Researcher: What is the starting design, and how does it sit?

The target, nucleoid-associated protein ANASTE_01665 from Anaerofustis stercorihominis: MAKGRMNGMGGGNMQGMMKQMQKMQADMERMQKELEETNYEATSGGGAVKAVVSGEKLVQSIEVDPDMLKEEDAEIICDMIAAAVNEALNKASSDANSKMGSLTGGLGGLNIPGL

The starting antibody Fv, numbered sequentially along each chain: VH: QVQLQQSDAELVKPGASVKISCKASGYTFTNFNMHWAKQKPEQGLEWIGYIVPSSGSTKYNEKFKGKATLTADKSSSTAYMQLNSLTSEDSAVYFCKRRYLEHWGQGTTLTVSS VL: DIQMTQSPASLSVSVGETVTITCRASENIDDELAWYQQKQGKSPQLLVYAADILDDGVPSRFSGSGSGTQYSLKINSLQSEDFGSYYCQHDYDLPLTFGGGTRLEIK

The two are predicted to dock like this:
């Protein structure tokens, strides 16, 4: 993301507000980048399936025990995959929500409507 | 006010392990990742990795995989870094820190000597 | 890994002088660069982040500039409390890496 730009604003109060917005934007970008760098994993079927997702909610890998592939119906295997992926995604969402809350808690001092 | 209070300096023998602590106060511990950095005397800083306190997820600089292990205890708001198989190359000051809304611990000096 | 090349390694200057410290990244870091000041025996303190945004409480005699792979920290009218070490660090991609540092000493 490029540096914050606040063209057309005037006055001393607007300069202070623009600087505060630049800092907030930079902090949110660093938080978002940190979330994107983090992986979250979960298992299902007693460890037979492992899913890893990123903080961007992208599936990075799925591992299935080869013995399970031979023993179980495809429908059961797919259900285990969905369960592991969904649990990993829940971990990613929970982390993002708590971290966003820490920054929006700072926004509470700005009294921004709709937030 | 945010404070990151690190454990005291350590003097240890080669081959030993050490566990450095970083106690957080003044904010909700699980809302920020905890990062660690190493600074050798007369040299620059190196980033070690971070831990996500809520989930225990970690990210390591490849150079420190196997050397450092990061953990966190939510109930005490404390992050830990264990350093294993210590050599003289591990002698340094180690810092914990937040990456954004930045704050650093005061540093923990580790001296490894025979 | 992105390598940060910081220069000079040391400077000997007098109070009242103007100093510029440079940092070169081995690839584009899109202005995601921080500058730190470190006094002897203390932890690093953030001066500048996002290349040119001063952290709260940092005197206006400090300024950051640059883009792409080239960045600078400028200190106008040096004060006695400005002596110490300075580091750049990129915040663009993992692993995070620091410049080798600049020791700023009184002449």
């Amino acid at each position: 993301m490029a540096k914050g730009r606040m063209n057309g604003m005037g006055g001393g109060n607007m300069q202070g507000m623009m600087k505060q917005m630049q800092k907030m934007q930079a902090d949110m970008e660093r938080m978002q980048k940190e979330l994107e760098e983090t992986n979250y994993e979960a298992t299902s079927g007693g460890g037979a399936v492992k899913a890893v997702v990123s903080g961007e909610k992208l599936v990075q890998s799925i591992e299935v025990d080869p013995d399970m592939l031979k023993e179980e119906d495809a429908e059961i295997i797919c259900d285990m995959i969905a369960a592991a992926v969904n649990e990993a995604l829940n971990k990613a969402s929970s982390d993002a929500n708590s971290k966003m809350g820490s920054l929006t808690g700072g926004l509470g001092g700005l009294n921004i409507p709709g937030l | 006010q945010v404070q990151l209070q690190q454990s005291d300096a350590e003097l240890v023998k080669p081959g030993a392990s050490v566990k450095i602590s970083c106690k957080a106060s003044g904010y909700t511990f699980t809302n920020f990742n905890m990062h660690w950095a190493k600074q050798k005397p007369e040299q620059g800083l190196e980033w070690i990795g971070y831990i996500v306190p809520s989930s225990g997820s970690t990210k390591y600089n490849e150079k420190f995989k196997g050397k450092a292990t990061l953990t966190a205890d939510k109930s005490s708001s404390t992050a830990y870094m264990q350093l294993n198989s210590l050599t003289s190359e591990d002698s340094a000051v180690y810092f914990c820190k937040r990456r954004y809304l930045e704050h650093w611990g005061q540093g923990t000096t580790l001296t490894v000597s025979s | 890994d992105i390598q940060m090349t910081q220069s000079p390694a040391s400077l000997s200057v007098s109070v009242g002088e103007t100093v510029t410290i440079t940092c070169r990244a081995s690839e584009n870091i899109d202005d995601e660069l921080a500058w730190y000041q470190q006094k002897q025996g203390k932890s690093p303190q953030l001066l500048v982040y996002a290349a040119d945004i001063l952290d709260d409480g940092v005197p206006s005699r400090f300024s950051g500039s640059g883009s792409g792979t080239q960045y600078s920290l400028k200190i106008n009218s040096l004060q006695s409390e400005d002596f110490g070490s300075y580091y750049c660090q990129h915040d663009y991609d993992l692993p995070l890496t620091f410049g080798g540092g600049t020791r700023l000493e009184i002449k």

Modeller: All structures and binding outcomes here are predicted, not measured. The antibody straddles a charged target helix running through Lys23, Arg30, Lys33 and Glu34. Light-chain acids meet its positive side chains, while the heavy chain also reaches a second helix around Ser102.

Researcher: Is the variant with heavy-chain Glu102 to Met and light-chain Asp52 to Ser a better binder?

Modeller: No, it is predicted to be poorer. Met102, like the glutamate, only grazes target Arg30, while Ser52 loses the salt bridge to target Lys3. Both swaps remove negative charge, which may matter beside these basic residues.

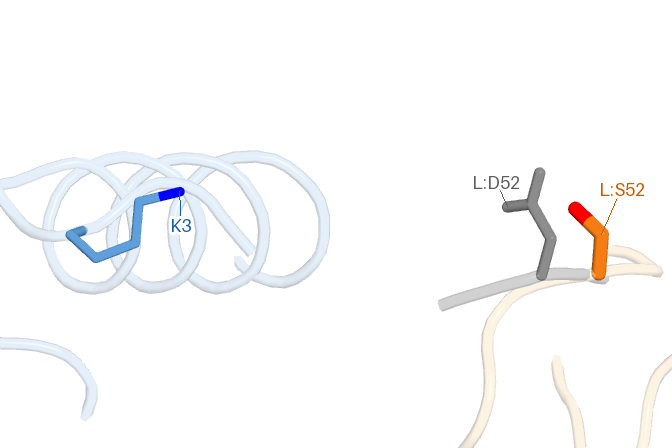
Light-chain Asp52 to Ser near target Lys3, with the old side chain gray, the new orange and target residues blue. Throughout, dashed lines are the polar contacts of just the one model drawn; a bond that most other predictions lack is treated as absent in the text.

Researcher: Weaker or stronger with heavy-chain Tyr100 to Pro and light-chain Glu32 to Pro?

Modeller: Stronger, by prediction, so this becomes the current lead. Tyr100 lay against target Arg30 and Met31; Pro100 nestles against Met31 and Leu103, a hydrophobic patch that plausibly suits its compact ring. Pro32 gives up a salt bridge to target Lys33. Neither swap can be credited alone.

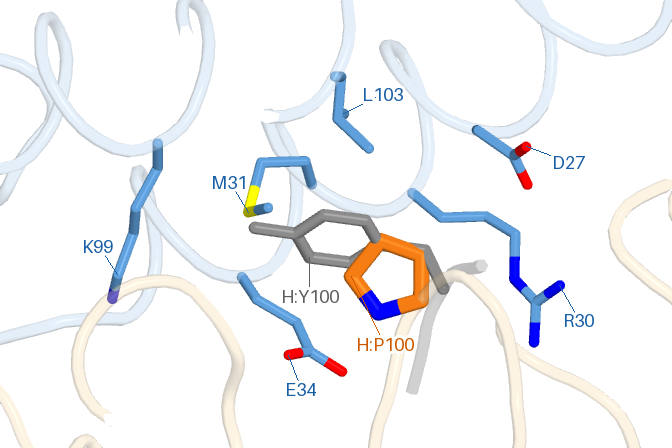
Heavy-chain Tyr100 to Pro near target Arg30, Met31 and Leu103.

Researcher: How would heavy-chain Thr30 to Asp and Asn31 to Ile fare?

Modeller: Likely worse than the current lead. Asp30 loses threonine's faint contact with target Asp95 and Lys99. Ile31 contacts target Lys99 and Ser102 but drops asparagine's hydrogen bond to Ser98, perhaps a poor trade on a polar surface.

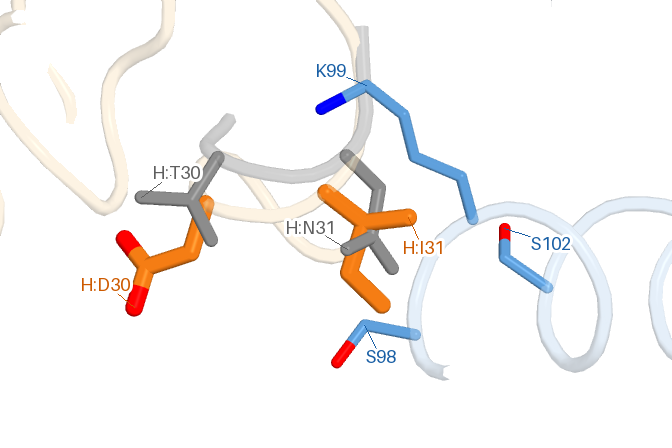
Heavy-chain Thr30 to Asp and Asn31 to Ile near target Ser98, Lys99 and Ser102.

Researcher: Would heavy-chain Asn33 to Thr with Pro100 to Ala outcompete the current lead?

Modeller: No, it is expected to lose badly. Thr33 keeps the hydrogen bond to target Glu34 but loses the one to Lys99, and Ala100 leaves Met31 and Leu103 for Asp27. Both swaps may loosen the hold across the two helices.

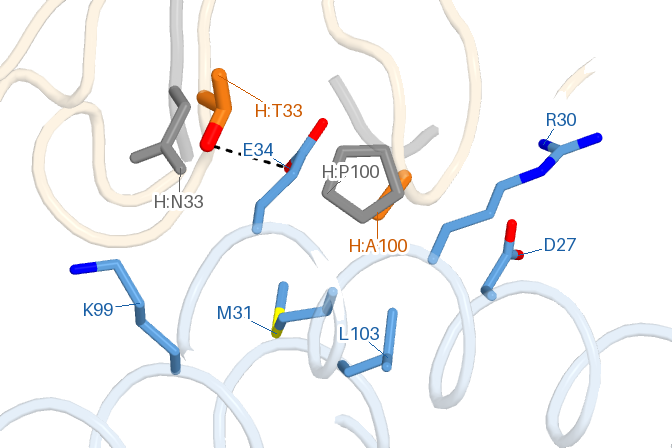
Heavy-chain Asn33 to Thr and Pro100 to Ala near target Met31, Glu34, Lys99 and Leu103.

Researcher: Suppose we introduce heavy-chain Val52 to Tyr and Arg99 to Thr?

Modeller: Predicted binding weakens sharply, and no reliable pose emerges. In the current lead, Val52 rests on target Thr38 and Arg99 pairs with Glu34. Crowding and a lost salt bridge are possible causes.

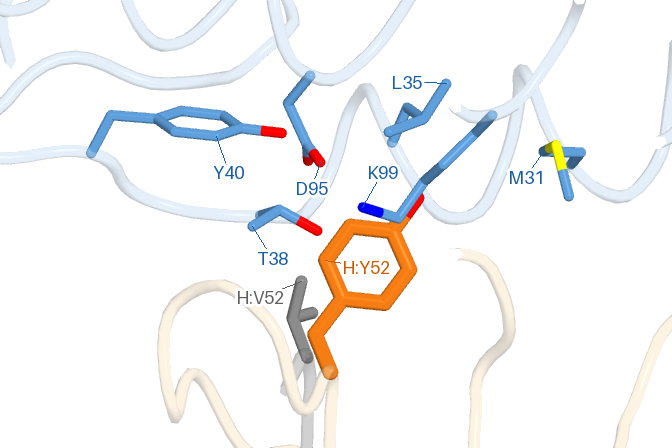
Heavy-chain Val52 to Tyr near target Leu35, Thr38 and Tyr40.

Researcher: Do heavy-chain Pro100 to Arg and Glu102 to Gly make it stickier?

Modeller: No, far less sticky in the prediction, and its placement is uncertain. Arginine would bring charge to the target's Met31 and Leu103 patch, while glycine cannot keep the salt bridge Glu102 makes with target Arg30 in the current lead.

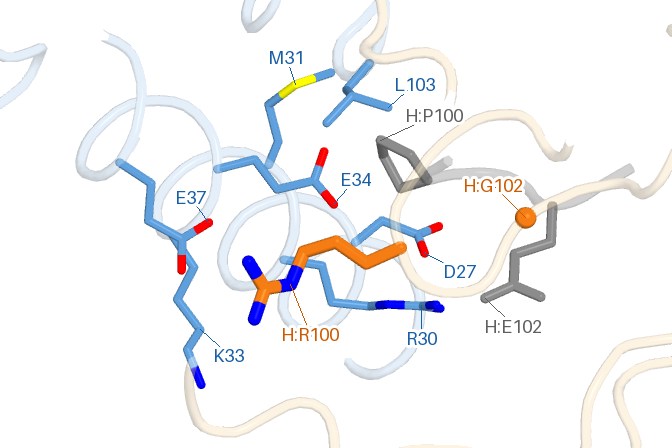
Heavy-chain Pro100 to Arg and Glu102 to Gly, laid onto the earlier pose near target Arg30, Met31 and Leu103.

Researcher: Do heavy-chain Pro100 to Ala and light-chain Leu54 to Tyr give a better binder?

Modeller: No, a poorer one is predicted. Ala100 touches target Met31 but misses Leu103, while position 54 just brushes Lys23 either way. Alanine may be too small to span the patch.

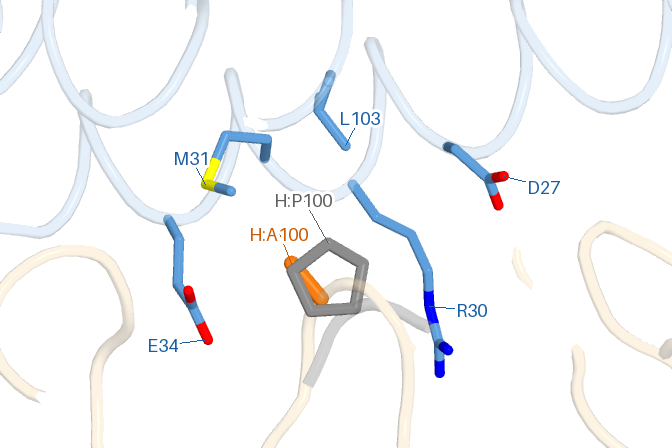
Heavy-chain Pro100 to Ala near target Met31 and Leu103.

Researcher: Heavy-chain Glu102 to Leu with light-chain Tyr49 to Arg: weaker or stronger?

Modeller: Weaker, as modelled. Leu102 forfeits the salt bridge to target Arg30. Tyr49, a framework residue, covered target Lys23 and Ala26; arginine pairs with Asp27 but leaves Ala26 and may be repelled by Lys23.

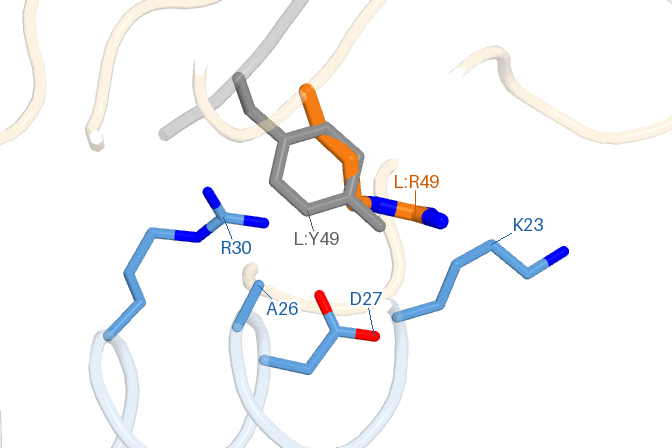
Light-chain Tyr49 to Arg near target Lys23, Ala26 and Asp27.

Researcher: How would it fare carrying light-chain Ile53 to Tyr and Tyr92 to Trp?

Modeller: Likely on par, so the current lead stays. The pose shifts, and Tyr53 loses isoleucine's contact with target Gln22 and Lys23. Trp92 keeps the hydrogen bond to target Lys33, which uses the binder's backbone and so may tolerate another ring.

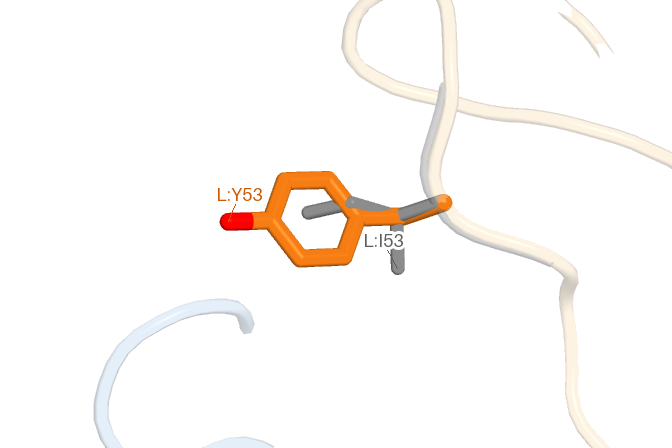
Light-chain Ile53 to Tyr, with the old binder laid onto the new pose and no target residue close enough to draw.

Researcher: Would heavy-chain Asn31 to Ser with light-chain Tyr49 to Trp beat the current lead?

Modeller: No, it is predicted to fall far behind. Ser31 keeps the hydrogen bond to target Ser98 and adds one to Ser102. Trp49 keeps target Ala26 but trades Lys23 for Arg30. Its bulk may fit poorly, though the contacts hardly explain so large a drop.

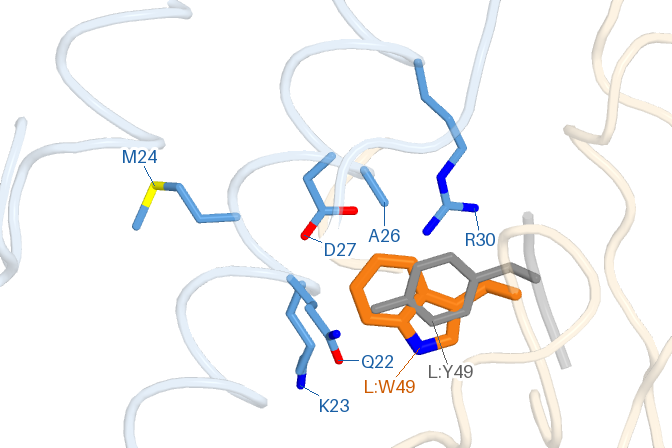
Light-chain Tyr49 to Trp near target Lys23, Ala26 and Arg30.

Researcher: What happens with heavy-chain Ser54 to Arg and light-chain Leu94 to Asp?

Modeller: Probably little change in predicted binding, and neither is kept. Arg54 turns a hydrogen bond with target Asp95 into a salt bridge, while Asp94 replaces packing on target Glu37 with a like-charge encounter. The effects may cancel.

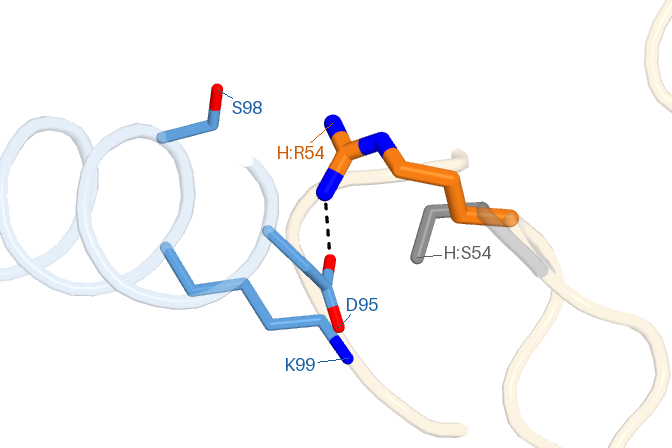
Heavy-chain Ser54 to Arg near target Asp95.

Researcher: Is it stickier with heavy-chain Asn31 to Lys and light-chain Tyr49 to Asp?

Modeller: No, it is computed to be much less sticky, without a dependable pose. Lys31 would replace the partner of target Ser98 with positive charge near Lys99. Asp49 would put charge where tyrosine covers target Lys23 and Ala26. Either could be responsible.

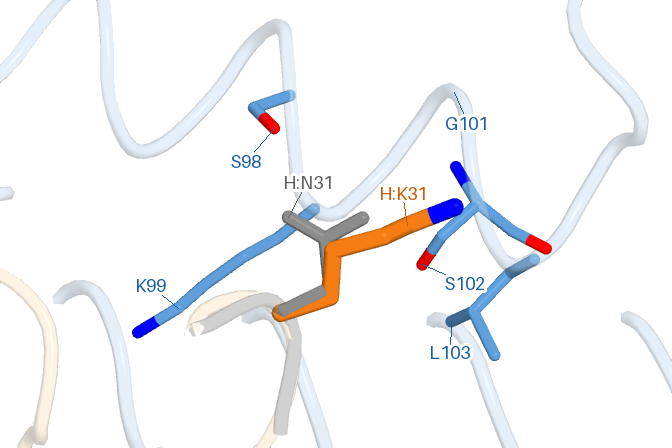
Heavy-chain Asn31 to Lys, laid onto the earlier pose near target Ser98, Lys99 and Ser102.

Researcher: Is the heavy-chain Asn31 to Ser and Leu101 to His version a better binder?

Modeller: No, the prediction is poorer. Ser31 again bonds to target Ser98 and Ser102, and His101 keeps leucine's contact with target Leu103 while bonding to Asp27. Heavy-chain Val52 leaves target Thr38, but the cause is unclear.

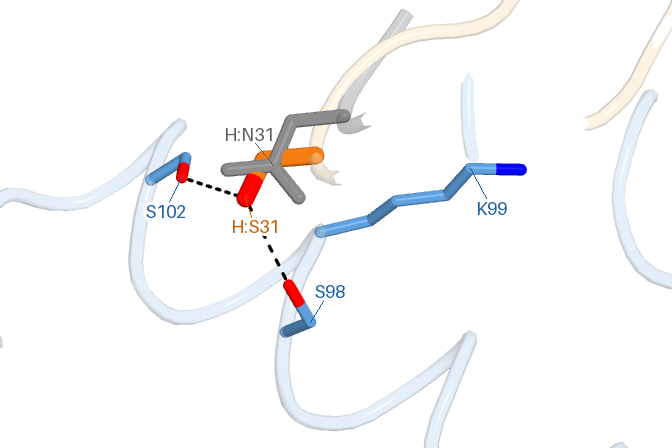
Heavy-chain Asn31 to Ser near target Ser98 and Ser102.

Researcher: Weaker or stronger with light-chain Tyr49 to Leu and Leu94 to Pro?

Modeller: Predicted stronger, making this the current lead. Leu49 covers target Lys23 and Ala26 as tyrosine did, while Pro94 largely withdraws from Glu37. Light-chain Asp55 takes over from Asp56 in pairing with Lys23. A snugger fit or stiffer loop might help, but the swaps cannot be separated.

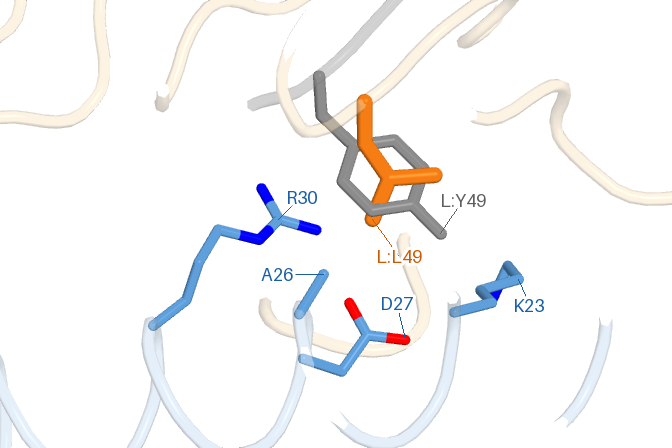
Light-chain Tyr49 to Leu near target Lys23 and Ala26.

Researcher: How would heavy-chain Lys59 to Trp and light-chain Asp56 to Tyr compare?

Modeller: Likely worse. Both old residues only skimmed the target; Trp59 now lies against Glu37, and Tyr56 against Gln20 and Lys23, bonding to Gln20's backbone. However, heavy-chain Tyr50 loses its bond to Glu37, and both swaps remove charges that may complement the target.

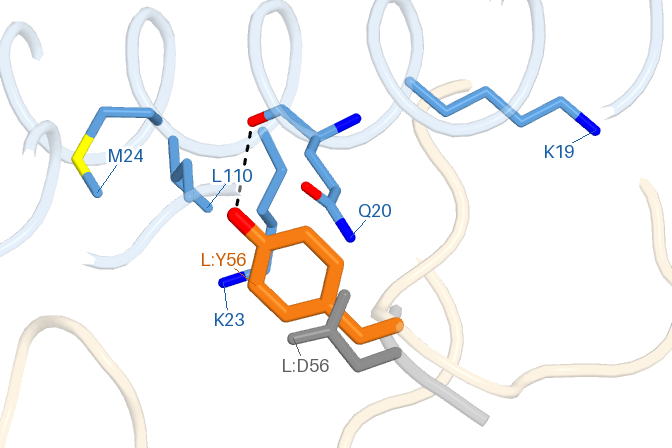
Light-chain Asp56 to Tyr near target Gln20 and Lys23.

Researcher: Would heavy-chain Ser55 to Thr with Arg99 to Glu outcompete the current lead?

Modeller: No, it is expected to lose. Thr55 keeps target Tyr40 and gains Thr38, but drops serine's bond to the Asn39 backbone. Glu99 pairs with target Arg30, relieving a like-charge contact, yet abandons Glu34, possibly the more valuable partner.

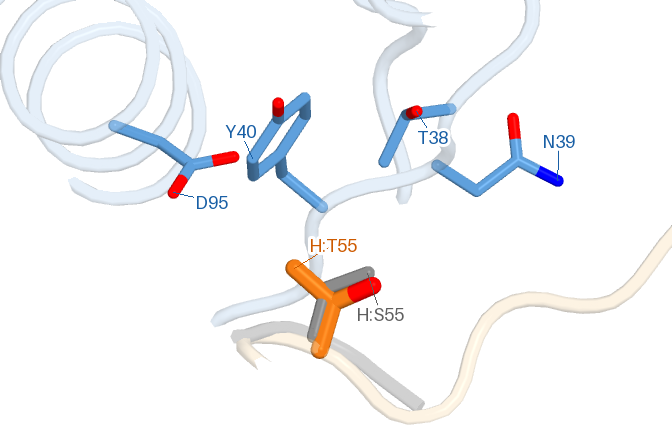
Heavy-chain Ser55 to Thr near target Thr38, Asn39 and Tyr40.

Researcher: Which design comes out best overall?

Modeller: The one carrying heavy-chain Pro100 and light-chain Pro32, Leu49 and Pro94. It has a confident modelled interface and is predicted to bind far better than the start.

Its sequence: VH: QVQLQQSDAELVKPGASVKISCKASGYTFTNFNMHWAKQKPEQGLEWIGYIVPSSGSTKYNEKFKGKATLTADKSSSTAYMQLNSLTSEDSAVYFCKRRPLEHWGQGTTLTVSS VL: DIQMTQSPASLSVSVGETVTITCRASENIDDPLAWYQQKQGKSPQLLVLAADILDDGVPSRFSGSGSGTQYSLKINSLQSEDFGSYYCQHDYDPPLTFGGGTRLEIK

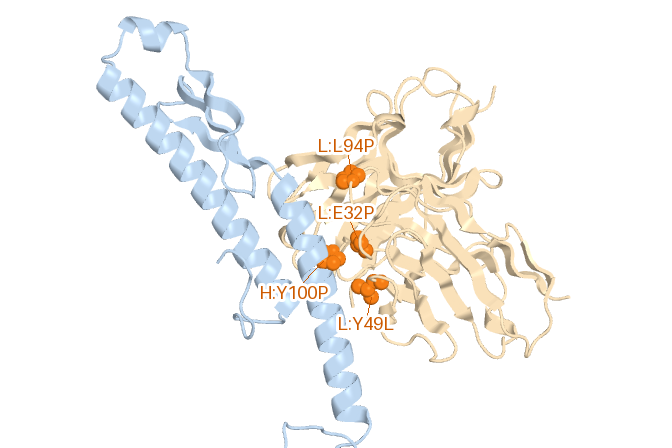
The final complex, with the target pale blue, the binder pale orange and changed side chains as orange spheres.

Researcher: What does this target want from a binder?

Modeller: With swaps made in pairs, individual preferences remain inferences. The predictions favor compact nonpolar side chains at two places: heavy-chain Pro100 against target Met31 and Leu103, and light-chain Leu49 against target Lys23 and Ala26.

Around them, they favor matched polar partners. On the heavy chain, that means Asn31 for target Ser98 and Ser102, Asn33 for Glu34 and Lys99, His35 and Arg99 for Glu34, Ser55 for the Asn39 backbone, and Glu102 for Arg30. Light-chain Asp55 answers target Lys23.

They disfavor alanine or arginine at heavy-chain 100, charge or tryptophan at light-chain 49, and removing the acid at heavy-chain 102. Adding large aromatics merely to gain contact brings no predicted benefit here.